The surface covered by this nanobody lies on a bacterial tRNA CCA-pyrophosphorylase. It combines loops, whose backbone is available for hydrogen bonding, with helices that present both charged and hydrophobic side chains. All the structures and binding changes described here are computational predictions, and none has been confirmed by measurement.

Target sequence: MAGHQLLGLGKRDEFLHGLCTPGVRGDGLSVMLWPQPEPTVEDTMTPAGAAPTQICGLSLDDFLVRMEEFHGHASPGVTMGGFMVDAAWRQLGDAPYLNAAVETVVCLPDAVQMLTPCTLGNGFLQVLDWGKFALTLYDRKSLQGARAWLDVSRLEDYPLVANWYLRRPENQAVEKDEVVRAILAGGHGLVRVRPVRMRAGLKDQDKVPTTACPACGEYHPQRQGTLCPACAGQAYYDL

Starting nanobody: EVQLVESGGGVVQPGGSLRLSCVASRISVRLSLIAWYRQTPGNQRDWLATIHFDGWTSYADSVKGRFTVSRDNAKNTVYLQMNSLRPEDTALYYCRDFLRGYWGQGTLVTVSS

Structure prediction before any mutation:
């Protein structure tokens, strides 16, 4: 029993556990006649010595440092999440009321909170415990969004990434940093992104009236019923 | 209606310093990703530095240690402090709002003897 219970109690979902593990364990002068760059030319005529790969405006080295500082260790899941946030944000564009939704509790919430102003606590990040490795950036007023997920068809070109993502036995012998480097090599090419329209009502309704639990006296949302969840048998602790 | 206005460019001798400013209107630099770029004739715009919403910074290797990006939220302004300037730093300098893709008009920096 210990193995099943421990995986559920003190650790993230076993399906995604290997995706996110503790690391090692991070002016103004007159306009000259120089050509003004055209927005569309940035993608076509890059000379040799092309611009460095970036994640949300960070160099890859600085992204890795920020990841270790924020997440606490090198993580394939947070690294992949970085490219997913970047791809979704580039697709979404102008979003003055930026919000985020992640479809898993593992790694991706940290990628969003590390790279955007959206946090769980400020209410701009919703975490859906579906165990799907996907996220959406959206504007909470226009309801336009961009959903990013992994392109499984491309993962087989990057065996270390595929083995990590699909939780193949081969991944158990591979150092996390090696998987991170493989993800960096695949970069944005591993990610699919698509425009989506958000449905209304995604946010939690926890701002409903509260009432005192008759068993413990603590206040809880009325919609949960007469007893709070702990007193109704859902406590995660013993007294 | 978003506007980014660069200023502070000029002519300076090698080894000198300049401070560029990027004043934003209709957006908050605190909630944006503002980056500095430069362009020489016939070349693509090169990324130089980014400042994130929480003050985290990132630099291109070519300017690391010589350039510093910073922000004053009260003035809605992002700065680029350029020290130990070299002739190859001569360029038209732009700030960019990453989220909106807008570019300013640029400010010219000339480093010459």
């Amino acid at each position: 029993m210990a193995g099943h219970q421990l995986l559920g109690l003190g650790k993230r979902d076993e399906f995604l556990h290997g995706l996110c593990t503790p690391g090692v364990r991070g002016d103004g002068l007159s306009v000259m006649l120089w050509p003004q760059p055209e927005p569309t030319v940035e993608d076509t005529m890059t000379p040799a010595g092309a611009a460095p790969t970036q994640i949300c405006g960070l160099s890859l080295d600085d992204f890795l440092v920020r990841m270790e500082e924020f997440h606490g260790h090198a993580s394939p899941g947070v690294t992949m999440g970085g490219f997913m946030v970047d791809a979704a944000w580039r697709q979404l564009g102008d979003a003055p009321y930026l919000n985020a939704a992640v479809e898993t509790v593992v790694c991706l919430p940290d990628a969003v909170q590390m790279l955007t102003p959206c946090t769980l606590g400020n209410g701009f990040l919703q975490v859906l415990d579906w165990g799907k490795f996907a996220l959406t950036l959206y504007d909470r007023k226009s309801l336009q969004g961009a959903r990013a997920w992994l392109d499984v068809s491309r993962l087989e070109d990057y065996p270390l990434v595929a083995n990590w993502y699909l939780r193949r036995p081969e991944n158990q012998a591979v150092e996390k940093d090696e998987v991170v480097r493989a993800i960096l090599a695949g970069g944005h090419g591993l990610v699919r992104v698509r425009p989506v329209r958000m449905r209304a009502g995604l946010k939690d309704q926890d701002k409903v009236p509260t009432t005192a639990c008759p068993a413990c006296g603590e206040y809880h949302p009325q919609r949960q019923g007469t007893l709070c969840p702990a007193c109704a048998g859902q406590a995660y602790y013993d007294l | 209606e978003v506007q980014l206005v660069e200023s502070g460019g000029g002519v300076v001798q090698p080894g000198g310093s300049l401070r560029l400013s990027c004043v934003a209107s209709r957006i908050s630099v605190r909630l944006s990703l503002i980056a500095w770029y430069r362009q020489t004739p016939g070349n693509q715009r090169d990324w130089l530095a980014t400042i994130h919403f929480d003050g985290w910074t990132s630099y291109a290797d070519s300017v690391k240690g010589r350039f510093t990006v910073s922000r004053d939220n009260a003035k809605n302004t992002v700065y680029l402090q350029m020290n130990s300037l070299r002739p190859e730093d001569t360029a038209l300098y732009y700030c960019r709002d990453f989220l909106r893709g807008y570019w300013g008009q640029g400010t010219l920096v000339t480093v010459s003897s």

Numbering runs sequentially along each chain rather than following an antibody scheme. In the starting model, the binder's CDR2 lies across the target's Cys56 to Ser59 loop and the helix bearing Asp62, Val65, Arg66 and Glu69. CDR3 reaches the target's Trp89, Arg90 and Asp94. Each candidate is compared with the parent sequence, meaning the best design so far, and every replacement is in the binder.

We begin with Ser58 to Tyr in CDR2 and Arg96 to Gly in CDR3. Relative to the parent, the pair is likely to be very detrimental to binding. Ser58 sits against the target's Leu58 and hydrogen bonds with its Ser59 and Asp62, whereas Arg96 has no consistent contact. The candidate cannot be placed reliably. A ring may crowd the serine's site, but the glycine could also disturb CDR3.

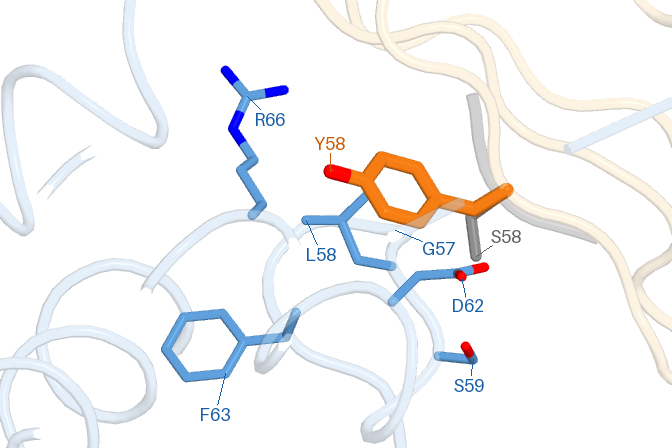
Ser58 to Tyr is laid onto the parent's pose near target Leu58, Ser59 and Asp62, with the old side chain gray, the new one orange and the target blue. The close-ups each come from a single predicted structure, whose polar contacts are dashed; the discussion ignores those that don't recur across predictions.

The variant with His52 to Ser and Asp54 to Ala, both in CDR2, is predicted to be inferior in binding. His52 hydrogen bonds to the backbone of target Cys56 and touches that residue, Leu58 and Leu115, while Asp54 forms a salt bridge with target Arg66. Neither shorter side chain keeps a steady contact. The binder shifts and its Trp56 picks up target Leu58, apparently too little compensation.

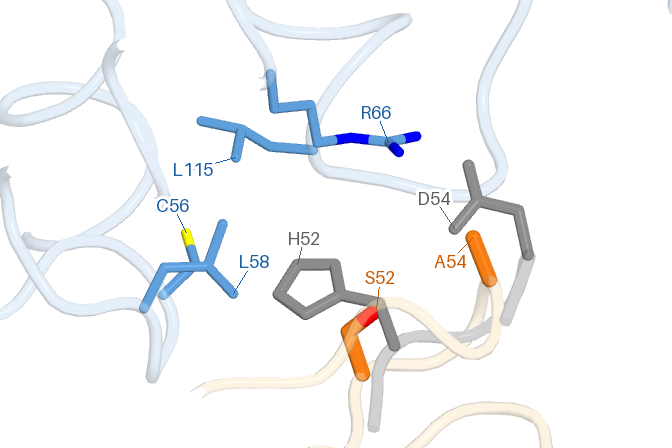
His52 to Ser and Asp54 to Ala are shown with target Cys56, Leu58, Arg66 and Leu115.

For Trp56 to Gly in CDR2 with Leu99 to Ile in CDR3, predicted affinity is severely compromised. In the parent, Trp56 spreads over target Val65, Arg66 and Glu69, and Leu99 rests on target Trp89. No dependable binding arrangement emerges for the candidate. Losing a whole indole is the more drastic change, though this pairing cannot separate it from the altered branching at 99.

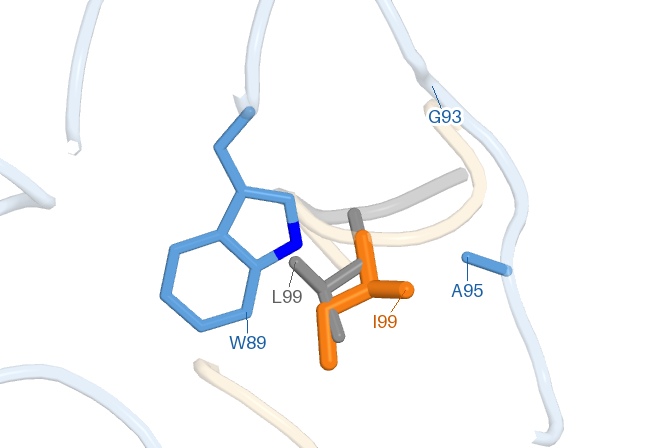
Leu99 to Ile is superimposed on the parent's pose beside target Trp89.

The computed effect of Leu33 to Tyr, in CDR1, is a reduction in binding. Leucine makes a nonpolar contact with target Cys56, and with tyrosine the binder's position becomes uncertain. The longer, rigid side chain may fit this space poorly.

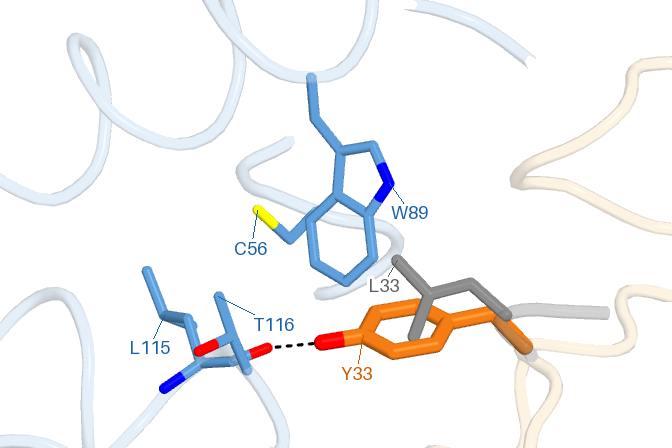
Leu33 to Tyr is shown among target Cys56, Trp89, Leu115 and Thr116.

His52 to Asn with Phe98 to Glu, in CDR3, makes for a worse binder in the model. The pair replaces both the histidine at the target loop and the ring lying against target Arg90, and no convincing pose results. Glutamate might seem a natural partner for arginine, but opposite charges also need suitable geometry. Either replacement could be responsible.

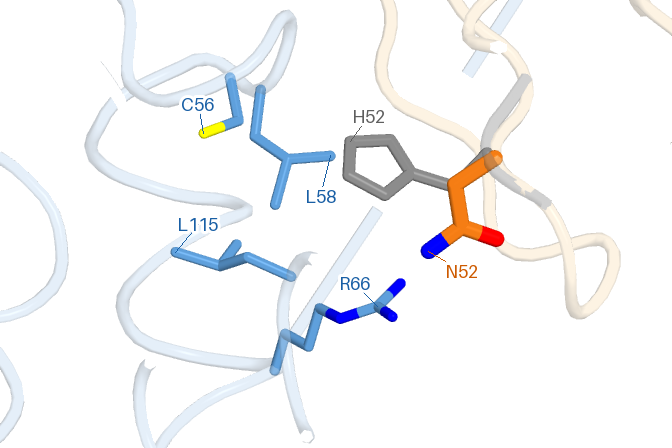
His52 to Asn is overlaid on the parent's pose with target Cys56, Leu58, Arg66 and Leu115.

After Leu31 to Asn in CDR1 and Tyr59 to Phe in CDR2, the modelled interface is plausibly more stable. Leu31 only grazes target Pro117, and Asn31 has no lasting contact. Tyr59 just brushes target Asp62, whereas Phe59 hydrogen bonds to it through the binder's backbone. Because the pose changes, that bond probably reflects repositioning, and neither replacement can take sole credit. Both are carried forward in the new parent sequence.

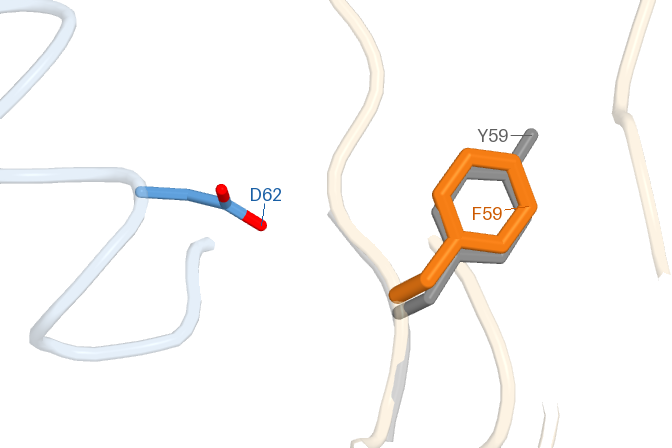
Tyr59 to Phe is shown beside target Asp62.

Phe98 to Gly is likely to be detrimental to binding. The ring's contact with target Arg90 disappears, glycine offers nothing in its place, and the binder sits differently. An aromatic face can lie along an arginine side chain, so lost packing is a reasonable explanation, consistent with the earlier glutamate candidate.

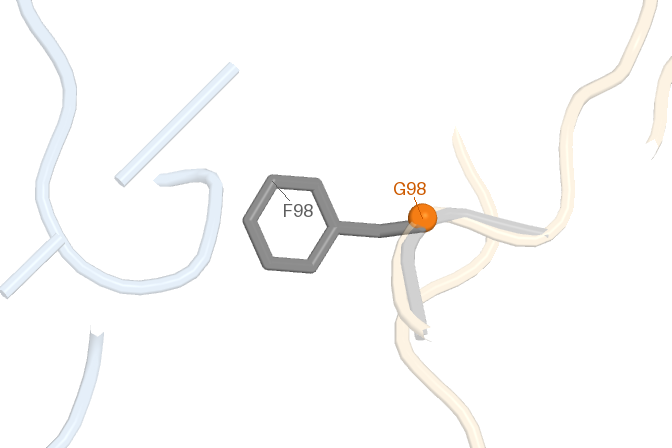
Phe98 to Gly is shown with the parent laid onto the new pose, where no target residue is close enough to draw.

Set against the parent, the Asp54 to Gly variant is predicted to bind far less well. It removes the carboxylate that pairs with target Arg66, and no trustworthy pose is found. Together with the alanine candidate, this suggests that the salt bridge matters, although glycine may also loosen CDR2.

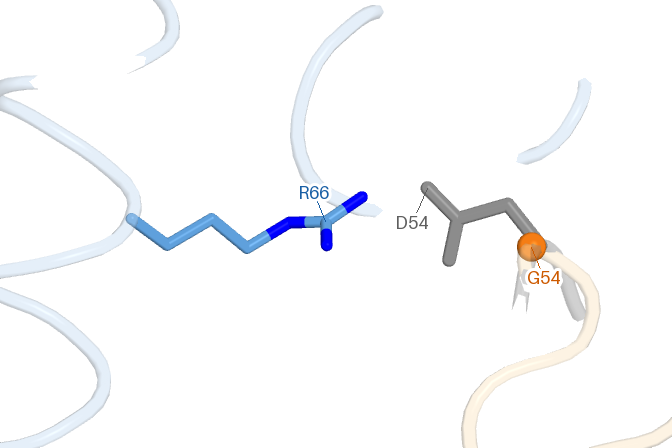
Asp54 to Gly is placed on the parent's pose next to target Arg66.

With Thr50 to Ser in CDR2, expected affinity is badly compromised. Both residues touch target Gly57 and hydrogen bond to its backbone, so the contacts do not explain the loss. The pose does change, and threonine's methyl group may help hold the parent's arrangement.

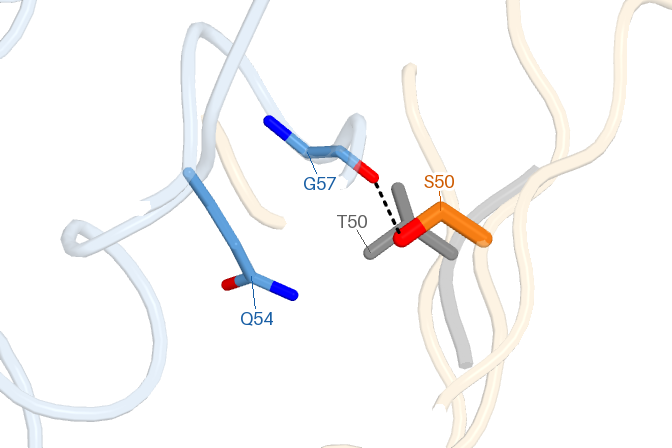
Thr50 to Ser is shown with target Gln54 and Gly57.

The predicted effect of His52 to Leu on binding is a large improvement. In the current parent, histidine hydrogen bonds to the backbone of target Cys56 and touches target Leu58. Leucine gives up the bond and, in a different pose, nestles against target Leu58 and Arg66. Arginine has a hydrocarbon stem, so nonpolar packing may be worth more here than the hydrogen bond. Serine and asparagine would supply little of it. Leu52 joins the parent sequence.

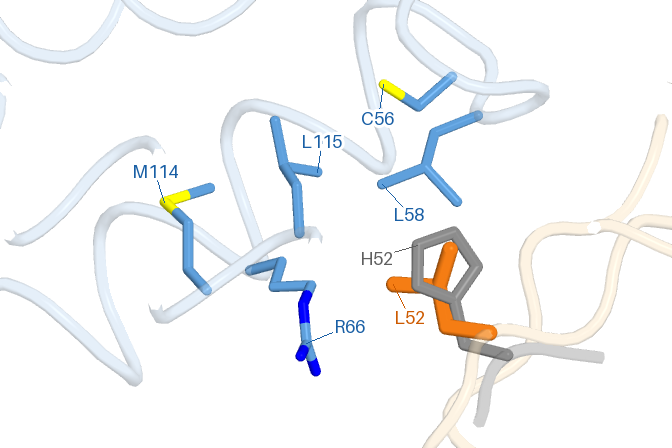
His52 to Leu is shown among target Cys56, Leu58, Arg66, Met114 and Leu115.

Leu52 to Val with Arg100 to Ser, in CDR3, is expected to make a much worse binder. Valine keeps target Leu58 but falls short of Arg66, and serine loses Arg100's salt bridge with target Asp94. As the binder shifts, its Phe98 also leaves target Cys56. Reach may matter at both positions, but their shares are unknown.

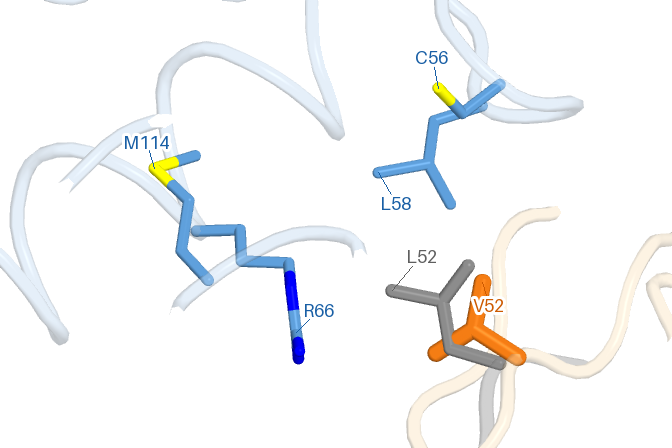
Leu52 to Val is shown with target Cys56, Leu58, Arg66 and Met114.

After Trp56 to Ala, the modelled interface is plausibly far less stable. In this parent, the indole covers target Leu58, Asp62, Val65 and Arg66 and hydrogen bonds to Glu69. Alanine scarcely reaches Arg66. The binder shifts, its Phe59 and Lys64 lose their interactions with target Asp62, and its Phe98 loses target Cys56. Tryptophan thus appears to anchor its neighbors too.

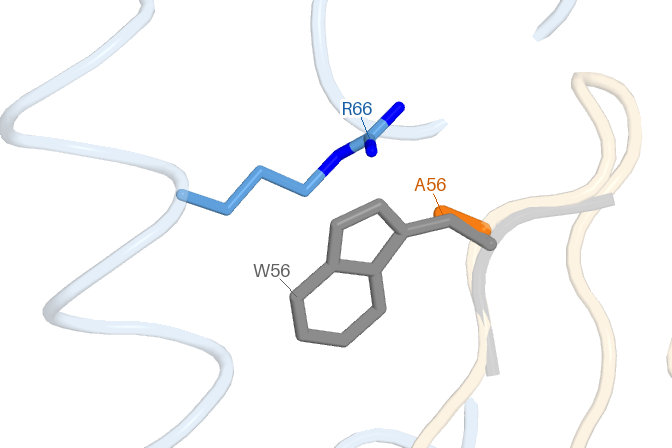
Trp56 to Ala is shown near target Arg66, with the parent laid onto the new pose.

Ser58 to Trp is likely to be highly detrimental to binding. Serine fits against target Leu58 while hydrogen bonding to Asp62 and the backbone of Ser59. Tryptophan, like tyrosine earlier, leaves no credible pose. This time the replacement stands alone, strengthening the inference that the site needs a small polar residue.

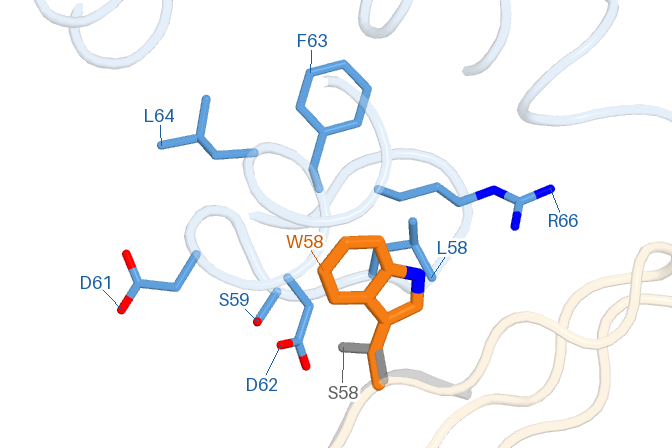
Ser58 to Trp is superimposed on the parent's pose among target Leu58, Ser59, Asp62 and Phe63.

The variant with Thr50 to Lys and Arg100 to Lys is computed to be greatly inferior in binding. Lys50 trades the contacts with target Gly57 for a salt bridge to target Asp62, while Lys100 keeps its charge yet hardly meets target Asp94. The pose shifts, parting binder Leu33 from target Trp89 and framework Trp47 from target Gln54 and Ser59. One new salt bridge apparently cannot offset these losses.

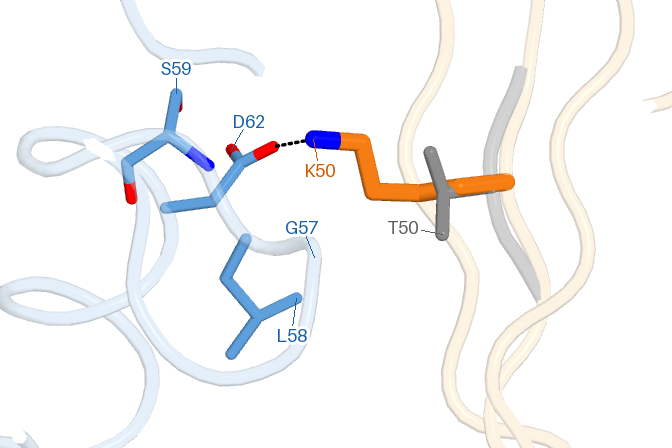
Thr50 to Lys is shown with target Gly57, Leu58, Ser59 and Asp62, with the parent laid onto the new pose.

For Phe53 to Trp in CDR2, predicted affinity is compromised. Phenylalanine lies on target Leu115, Thr116 and Pro117. Tryptophan keeps the latter two but loses Leu115 as the binder shifts, suggesting that the smaller ring fits this patch better.

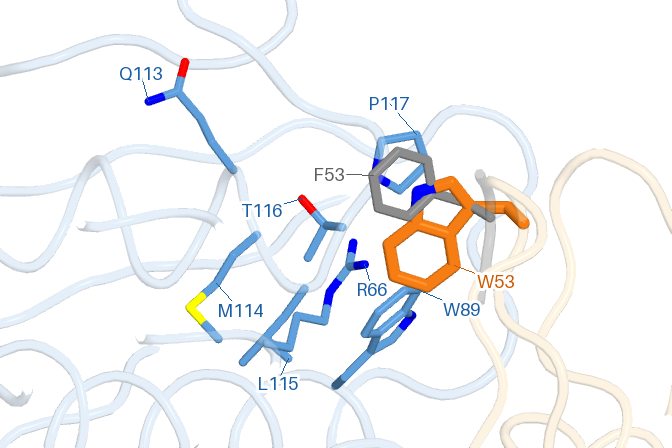
Phe53 to Trp is shown beside target Leu115, Thr116 and Pro117.

The best design overall carries Leu31 to Asn, His52 to Leu and Tyr59 to Phe. It is predicted to bind far better than the starting nanobody, with a confidently modelled interface.

Final sequence: EVQLVESGGGVVQPGGSLRLSCVASRISVRNSLIAWYRQTPGNQRDWLATILFDGWTSFADSVKGRFTVSRDNAKNTVYLQMNSLRPEDTALYYCRDFLRGYWGQGTLVTVSS

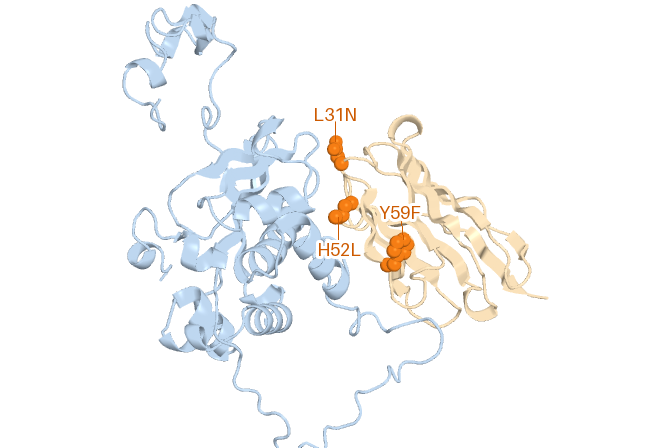
The final complex has the target in pale blue, the binder in pale orange and the changed side chains as orange spheres.

For this target, the predictions favor an interface carried mainly by CDR2. They call for a broad aromatic at Trp56 over the target helix, a nonpolar Leu52 long enough to reach target Leu58 and Arg66, and an acidic Asp54 opposite that arginine. Thr50 and Ser58 supply compact hydrogen bonding side chains along the target loop, and Phe53 covers target Leu115 to Pro117. Outside CDR2, Leu33 and Phe98 provide packing. Leu99 on target Trp89 and Arg100 at target Asp94 also look worth keeping, although they were changed only in pairs, as were the retained Asn31 and Phe59. The predictions argue against bulkier residues at 33, 53 and 58, against stripping the side chains at 54, 56 and 98, and against treating serine as a safe substitute for Thr50.